Interviewer: The target is the RloB domain-containing protein from Collinsella.
Target sequence: MSVAKNLKRGKPKKSAGDVLFVAVEGKTEEDYISALRRKYRIPGQRLMIHNVGNGPASEVGRFLKELSGNKRYQGVCSSIDYKWCVADTEWEHGWKDCAARPDEIPSRGSSKTLWALSSASFERWLLLHYVPSPPKVNAKRLAAELSKYLPGYSPQHKGLTDQQASELMERLPVALKHAERIRESGCDNDDAFTDVDLLVRQIVAMNSGPLLQ
Starting binder: SADEFAAFLLEKMRQIMRENGFDPDADASEPVEDEIRLPEISRFHFEFKVKRLSEEYANASPEERAEIERRGQEQLERFRQQMEENRAEREAQ

The two are predicted to dock like this:
């Protein structure tokens, strides 16, 4: 009968929105997603970004598979609503052994890994901020193309400066329109595509987060 | 040995967690209401990196091992930064 008997009361968790976990290959991707998180004022606990390190898509996928299969971390894993891997194909077709392009976002809480692939590389997504249809070229040449538009960008200096990230964020609506047009046209192929727009749309949608306290 | 290398890095990880007020043995097997386990995710991430480095170490020459050890120290420094950020995030709440 004491009010102090059992103060552990169940209450609704995650009061307003989804929790996303994003594994990335490199610093450029990490900086880009971090800039999105800042622009849309998303708390770190709702959008977690982990740089797994440089490697093939299979290595990024291995990270999430090991997290999902580790009993010691099931409480963490169960709190994540969507798991994304951001990776480059580098025009190596082995990515199909571990990844698939998404048809649609799966239901909330699915254990399925979502792949935001770019072929040949993440710079294809970045180029969409400036041009409607990036050329079908390898990763080195995509980086060279990007250097024509993003001041100070160099493939030798990984990551994005604050200025570079700001310029990309200003062009985000244009990038999304370009990606949507390409997706609707059906003109992409295994050597020239990006699905990063799907991840970005989900992140942008988080900005309608809760007013509630 | 590779096992000793891994054990060294993991013990340093535990020390860094304690320095920042986190329990290196915190149970992450069960969900905690209204809590995202940022320190535990960081711990998993570091453990994953150590596993990869240890596999490289086992097959490395003495010269290669020196470089792998340097990379291990780099990963410890990144982990320290992440723990400081996790602590700042907790304190901002």
């Amino acid at each position: 009968m004491s009010v102090a008997k059992n103060l552990k009361r169940g209450k609704p968790k995650k009061s307003a929105g989804d929790v996303l976990f994003v594994a990335v290959e490199g610093k450029t991707e990490e900086d880009y997603i971090s800039a999105l998180r800042r622009k849309y004022r998303i708390p770190g606990q709702r959008l977690m970004i982990h740089n797994v390190g440089n490697g093939p898509a299979s290595e990024v996928g291995r990270f999430l598979k090991e997290l999902s299969g580790n009993k010691r971390y099931q409480g963490v894993c169960s709190s994540i609503d969507y798991k994304w891997c951001v990776a480059d194909t580098e025009w190596e077709h082995g990515w199909k052994d571990c990844a698939a392009r998404p048809d649609e976002i799966p239901s909330r809480g699915s254990s399925k890994t979502l792949w935001a692939l770019s072929s040949a590389s993440f710079e294809r997504w970045l180029l969409l901020h400036y041009v409607p249809s990036p050329p079908k070229v390898n990763a080195k040449r995509l980086a060279a193309e990007l250097s024509k538009y993003l001041p100070g960008y160099s493939p030798q200096h990984k990551g994005l400066t604050d200025q570079q990230a700001s310029e990309l964020m200003e062009r985000l609506p244009v990038a999304l329109k370009h990606a949507e047009r390409i997706r609707e046209s059906g003109c992409d192929n295994d050597d020239a595509f990006t699905d990063v727009d799907l991840l970005v749309r989900q992140i942008v949608a988080m900005n309608s987060g809760p007013l509630l306290q | 040995s590779a096992d000793e290398f891994a054990a060294f890095l993991l013990e340093k990880m535990r020390q860094i967690m304690r320095e920042n007020g986190f329990d290196p043995d915190a149970d992450a097997s069960e969900p905690v209401e209204d809590e995202i386990r940022l320190p535990e995710i960081s711990r998993f991430h570091f453990e994953f990196k150590v596993k990869r480095l240890s596999e490289e170490y086992a097959n490395a020459s003495p010269e290669e091992r020196a470089e792998i050890e340097r990379r291990g120290q780099e990963q410890l420094e990144r982990f320290r930064q992440q723990m400081e950020e996790n602590r700042a995030e907790r304190e901002a709440q």
Both structures and outcomes here are computed, not measured: predicted models of the complex, and how well their interfaces score, stand in for binding. Can you tell me, please, whether binding to the target gets worse or better with the R to L variant at position 37?

Designer: Better, most likely, so L37 enters the template. Position 37 is on the binder's second helix, where R37 rests against target residue V76. L37 keeps that contact and adds target M48. A plausible reason is that an uncharged, nonpolar side chain suits these two nonpolar neighbours better than arginine does.

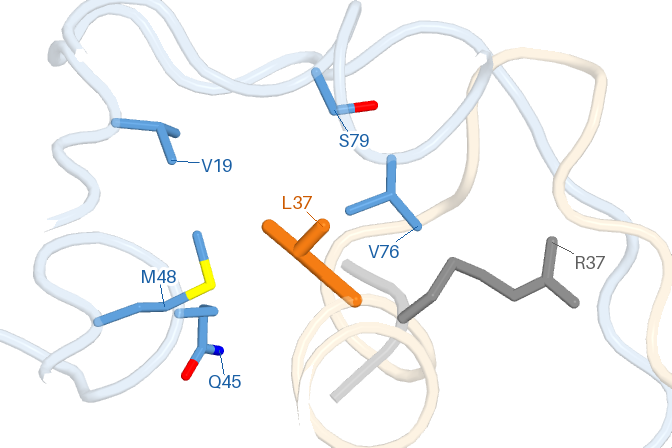
R to L at position 37, with the old side chain in gray, the new one in orange and target residues including M48 and V76 in blue. Here and below, any dashes link polar atoms that lie close in one sampled model; a bond that most other predictions lack is treated as absent in the text.

Interviewer: Is L to Y at position 38 expected to increase the affinity of the binder for the target?

Designer: No; no change is expected, and the template keeps L38. This neighbour on the second helix touches target residues G44, Q45 and M48. Y38 holds on to G44 and M48, swaps Q45 for H50, and its side chain hydrogen-bonds to the backbone of target I49. Tyrosine brings a polar group that leucine lacks, but the new bond probably only offsets what is given up.

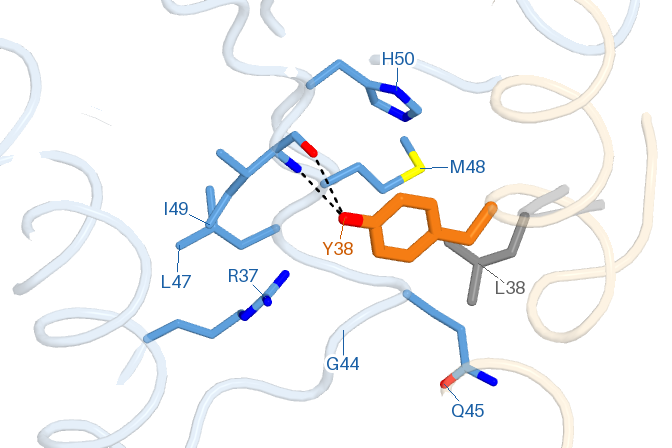
L to Y at position 38, shown with target residues G44, Q45, M48, I49 and H50.

Interviewer: Is the E to Y variant at position 40 going to bind the target worse?

Designer: No, about equally by prediction, so E40 stays. E40, also on the second helix, lies against target V76, and so does Y40. Nearby, the backbone hydrogen bond from binder P24 to target R72 disappears, while binder S29 comes to rest on R72 instead. The larger aromatic ring seems to find no additional partner of its own, which may be why little changes.

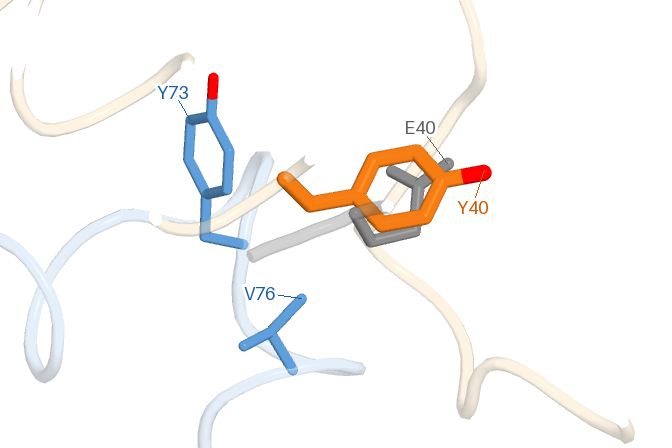
E to Y at position 40, shown with target residues Y73 and V76.

Interviewer: Position 37 again, now from the L it carries in the template. Should I prioritize L to I there when choosing which binders to make?

Designer: Yes, prioritize it; predicted binding rises, and I37 joins the template. L37 touches target M48 and V76. I37 keeps M48, and trades V76 for S79 and I80. Binder H45 loses a hydrogen bond to the backbone of target N51, yet the prediction still improves. Both side chains are nonpolar and equal in size, so the gain probably comes from isoleucine's different branching, though the contacts don't prove it.

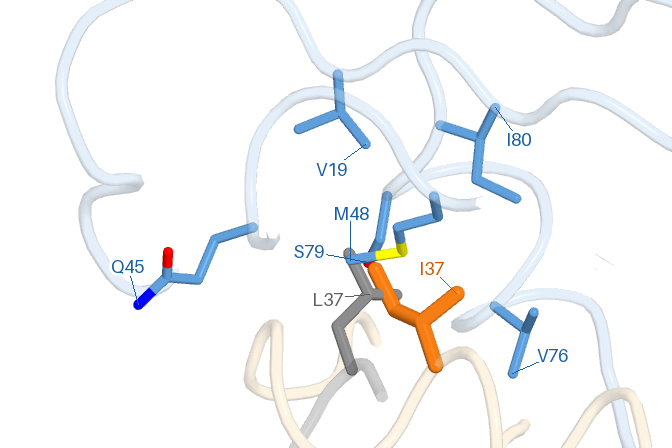
L to I at position 37, shown with target residues M48, V76, S79 and I80.

Interviewer: Could I trouble you to assess whether I to P at position 41 turns this binder into a better or a worse binder?

Designer: A far worse binder, by prediction, so I41 is retained. I41 sits mid-way along the second helix, in contact with target F21, H50 and V76. With P41, the model no longer places the binder reliably on the target. Proline cannot make the usual backbone hydrogen bond inside a helix, so it likely disturbs the very element that carries most of the interface.

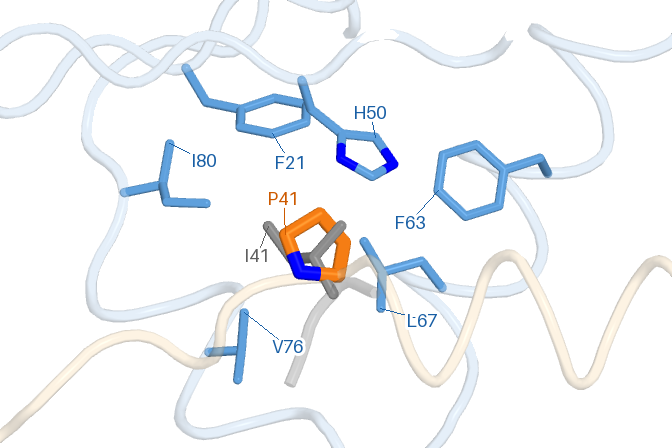
I to P at position 41, laid onto the earlier design's pose, with target residues including F21, H50 and V76.

Interviewer: Would one anticipate the E to D variant at position 89 to bind the target less well than the template?

Designer: No, comparable binding is anticipated, and E89 stays. It belongs to the third helix and has only a slight contact with target G44; D89 has no lasting contact at all. The charge is the same and the side chain merely shorter, at a spot that appears to contribute little.

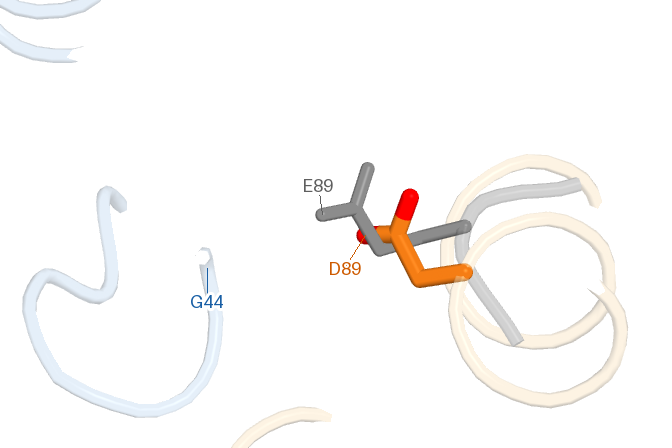
E to D at position 89, shown with target residue G44.

Interviewer: Can you tell me, please, whether binding gets worse or better with the H to F variant at position 45?

Designer: Worse, most likely, so the template keeps H45. This second-helix residue hydrogen-bonds to target H50 and lies against V52 and F63. F45 still touches V52 and F63, but the hydrogen bond is gone, and binder I41 also loses its contact with H50. Phenylalanine's side chain cannot hydrogen-bond as histidine's does, which probably explains the drop.

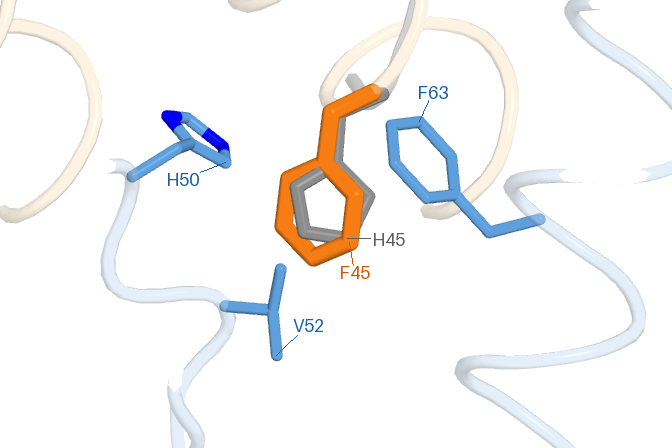
H to F at position 45, shown with target residues H50, V52 and F63.

Interviewer: Is F to R at position 8 expected to increase the affinity of the binder for the target?

Designer: No; no change is expected, and F8 remains. Position 8 is on the first helix, and neither F8 nor R8 makes a steady contact with the target. Even a switch from aromatic to positively charged probably matters little to binding this far from the interface.

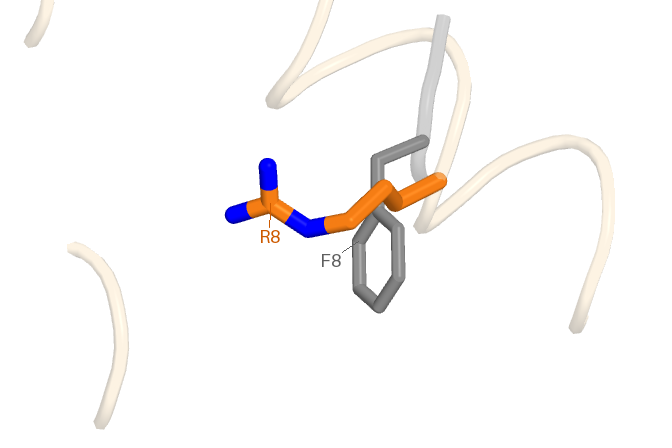
F to R at position 8, with no target residue close enough to be drawn.

Interviewer: Next, three substitutions together: D to S at position 34, K to F at position 49 and R to P at position 52. Is this variant going to bind the target worse?

Designer: Yes, far worse by prediction, so none is adopted. All three positions are on the second helix. D34 touches target Q45 and forms a salt bridge with R46; K49 only grazes V52; R52 pairs with E59, although like-charged R62 is close. In the variant, none of the three replacements has a dependable position on the target. Proline within a helix is a natural suspect, but this combination cannot separate it from the other two.

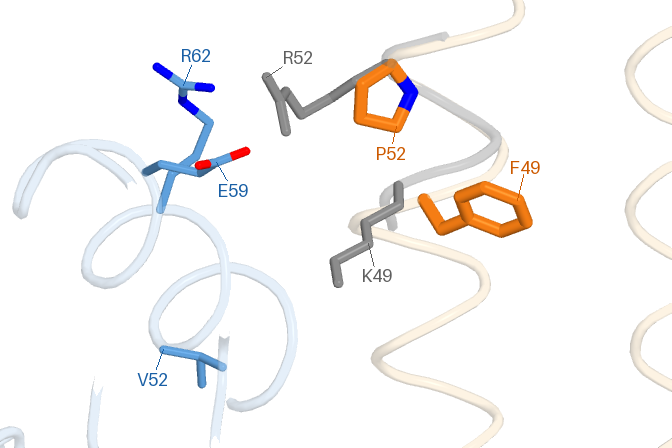
R to P at position 52 and K to F at position 49, laid onto the earlier design's pose, with target residues V52, E59 and R62.

Interviewer: Another triple: V to W at position 32, D to E at position 34 and R to L at position 78. Should I prioritize it when choosing which binders to make?

Designer: No, deprioritize it; predicted binding falls by a large margin, and the template is unchanged. V32, in the loop before the second helix, rests on target V76; W32 moves to K8, K11 and P12. E34 keeps Q45 but exchanges the R46 salt bridge for hydrogen bonds with S15. On the third helix, R78 loses a marginal contact with G53. Binder A28 also loses its backbone hydrogen bonds to R72, Q74 and G75. Bulky tryptophan may be displacing the loop, but the blame cannot be assigned from this variant alone.

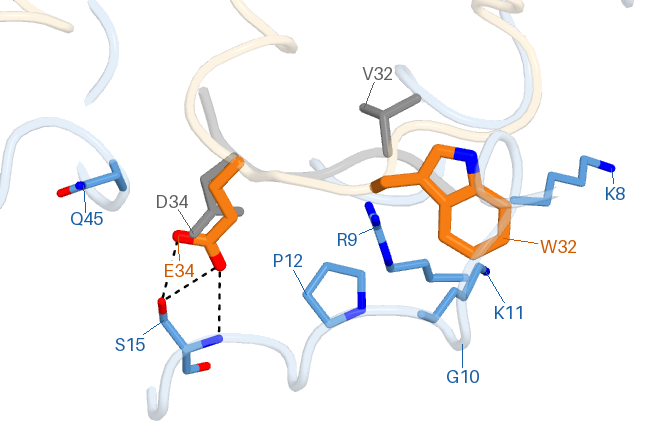
V to W at position 32 and D to E at position 34, shown with target residues including K8, K11, P12, S15 and Q45.

Interviewer: Could I trouble you to assess D to E at position 25, S to D at position 42 and R to T at position 43, made together? A better or a worse binder?

Designer: A far worse binder, by prediction, so the template stands. Loop residue D25 has no steady contact, and E25 gains only a faint one with target R72. On the second helix, position 42 stays at the fringe of H50 either way. R43 hydrogen-bonds to Y73 and lies against it, despite like-charged R72 nearby; T43 scarcely reaches Y73. Threonine is shorter, which probably explains that local loss, but not necessarily the size of the fall. Contacts from binder V32, D34 and I37 to the target also slip away.

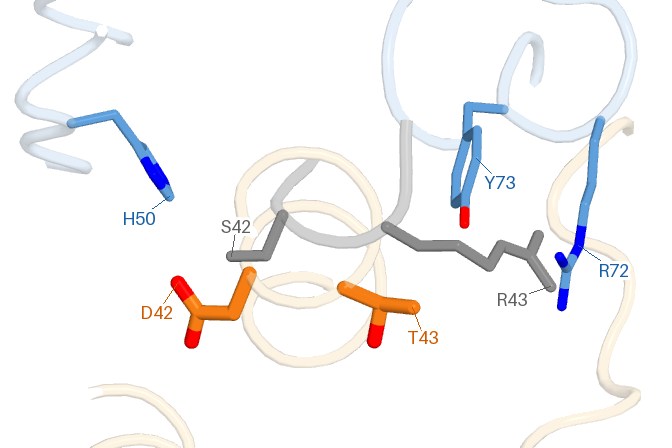
R to T at position 43 and S to D at position 42, shown with target residues H50, R72 and Y73.

Interviewer: Would one anticipate the E to A variant at position 30 to bind the target less well than the template?

Designer: No, comparable binding is anticipated, and E30 stays. This loop residue only brushes target G75, and A30 does the same. Binder D34 gains a salt bridge with target K14, without a predicted benefit. Removing the charge probably costs little because E30 has no charged partner on the target.

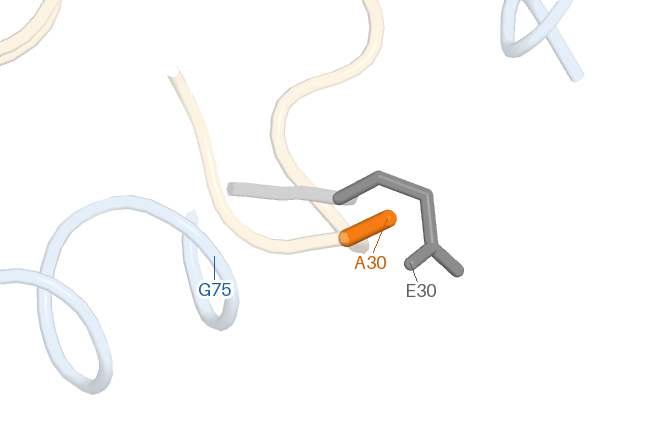
E to A at position 30, shown with target residue G75.

Interviewer: Now D to E at position 34 by itself. Does binding get worse or better?

Designer: Most likely neither, so D34 remains. As in the earlier triple, E34 keeps target Q45 and swaps the R46 salt bridge for hydrogen bonds with S15, including its backbone. One polar arrangement probably replaces another at similar value. This also suggests that E34 alone doesn't account for that triple's collapse, leaving W32, L78 or the combination under suspicion.

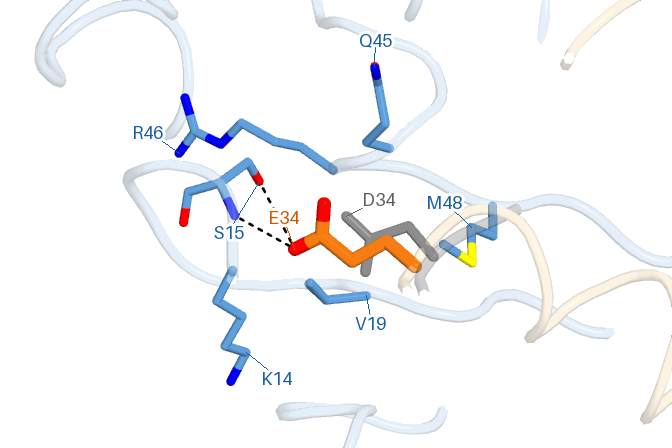
D to E at position 34, shown with target residues including S15, Q45 and R46.

Interviewer: Is the combination of A to V at position 28, E to Q at position 30 and D to L at position 34 expected to increase the affinity of the binder for the target?

Designer: Yes, an increase is expected, and all three substitutions enter the template. In the loop, V28 keeps Y73 and adds contacts with target R72 and V76, though of its backbone hydrogen bonds only the one to G75 remains. Q30 still just brushes G75. L34 gives up the R46 salt bridge, keeps Q45 and gains V19. Larger nonpolar side chains at 28 and 34 may be what helps, but the three are not separated. Binder R43 loses its contacts with Y73 here, so those are evidently not essential to a good prediction.

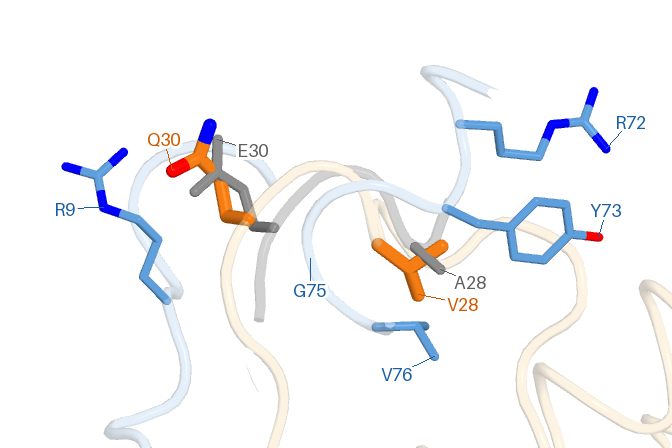
A to V at position 28 and E to Q at position 30, shown with target residues including R72, Y73, G75 and V76.

Interviewer: Is the R to Q variant at position 52 going to bind the target worse?

Designer: No, about equally by prediction; R52 stays. In the current template, R52 forms a salt bridge with target E66 while sitting near like-charged R62. Q52 hydrogen-bonds to E59 instead, and binder K49 picks up a salt bridge with E59. Neutral glutamine loses an attraction but also a repulsion, so the two may roughly cancel.

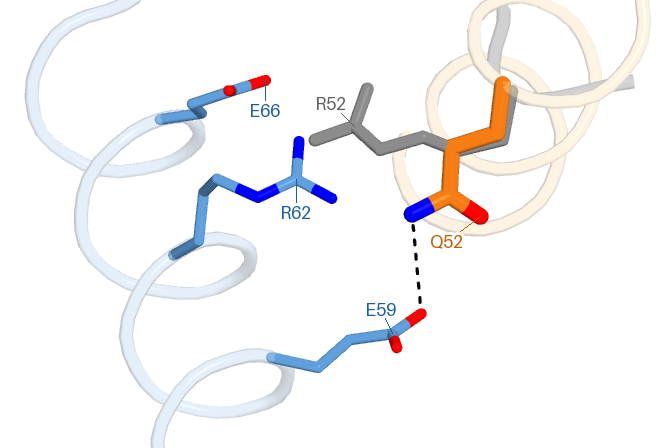
R to Q at position 52, shown with target residues E59, R62 and E66.

Interviewer: Should I prioritize E to R at position 89 when choosing which binders to make?

Designer: No particular reason; predicted binding is unchanged, and E89 stays. Its marginal contact with target G44 vanishes in R89. Reversing the charge probably has little effect because this position hardly engages the target, in keeping with the D89 result.

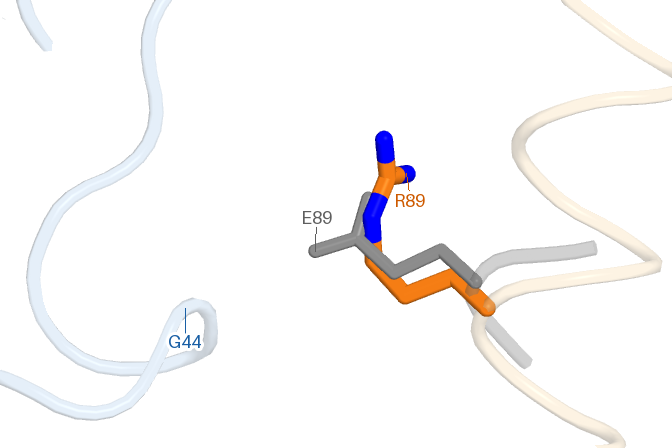
E to R at position 89, shown with target residue G44.

Interviewer: And I to T at position 37, E to K at position 40 and I to A at position 41, all together: a better or a worse binder?

Designer: A far worse binder, by prediction, so none is carried forward. I37 touches target M48, S79 and I80; E40 touches Y73 and V76; I41 touches F21, H50, L67 and V76. None of the replacements is reliably placed on the target. Losing nonpolar bulk at 37 and 41 probably hurts, but the charge reversal at 40 came along with it, so the shares are unknown.

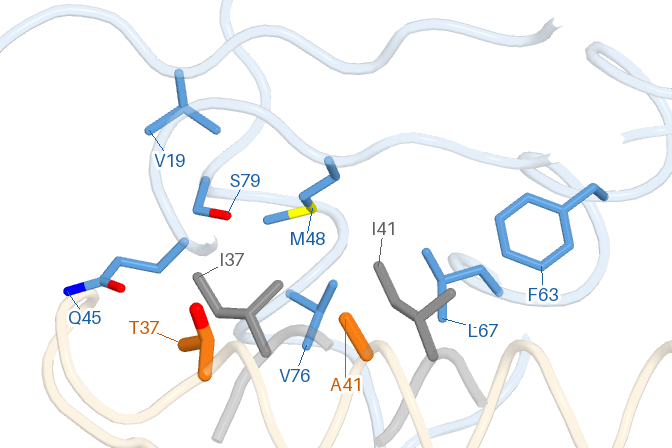
I to A at position 41 and I to T at position 37, shown with target residues including M48, L67, V76 and S79.

Interviewer: Which design stands as the best overall?

Designer: The template with V28, Q30, L34 and I37, predicted to be far better than the starting binder.
Final design: SADEFAAFLLEKMRQIMRENGFDPDADVSQPVELEIILPEISRFHFEFKVKRLSEEYANASPEERAEIERRGQEQLERFRQQMEENRAEREAQ

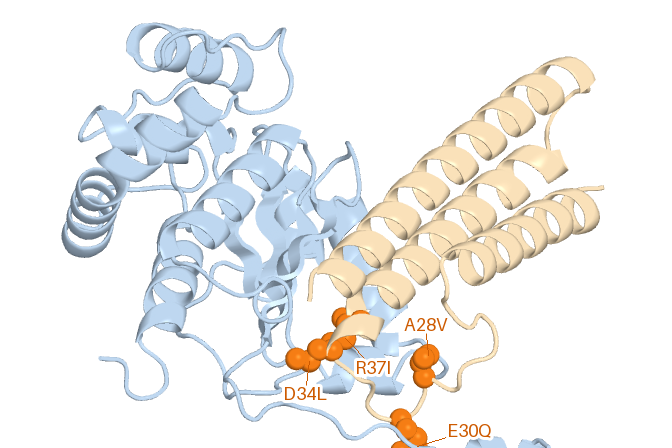
The whole final complex, target in pale blue and binder in pale orange, with the side chains that differ from the start as orange spheres.

Interviewer: So what does this target want from a binder?

Designer: The predictions favor a second helix with a nonpolar face. Positions 37, 38 and 41 meet target residues such as F21, M48, V76 and I80. At 37, leucine improves on arginine, and isoleucine on leucine. Position 38 tolerates tyrosine. F44 and F48 cover F63 and E66 with aromatic rings, though neither was varied. Position 45 favors histidine, which combines contact with hydrogen bonding.

In the loop ahead of that helix, backbone hydrogen bonds from 28 and 29 to the target's G75 are worth preserving, and V32 sits well on V76. Valine at 28 and leucine at 34 look promising, but only as part of a combination.

Charge seems more negotiable: glutamate at 34 and glutamine at 52 each leave the prediction level. Positions 8 and 89 offer little leverage.

Above all, avoid proline inside the second helix: at 41 the evidence is direct, at 52 merely consistent. Be wary of tryptophan at 32, of threonine at 43, and of trimming 37 and 41 together, remembering that those warnings come from combined substitutions.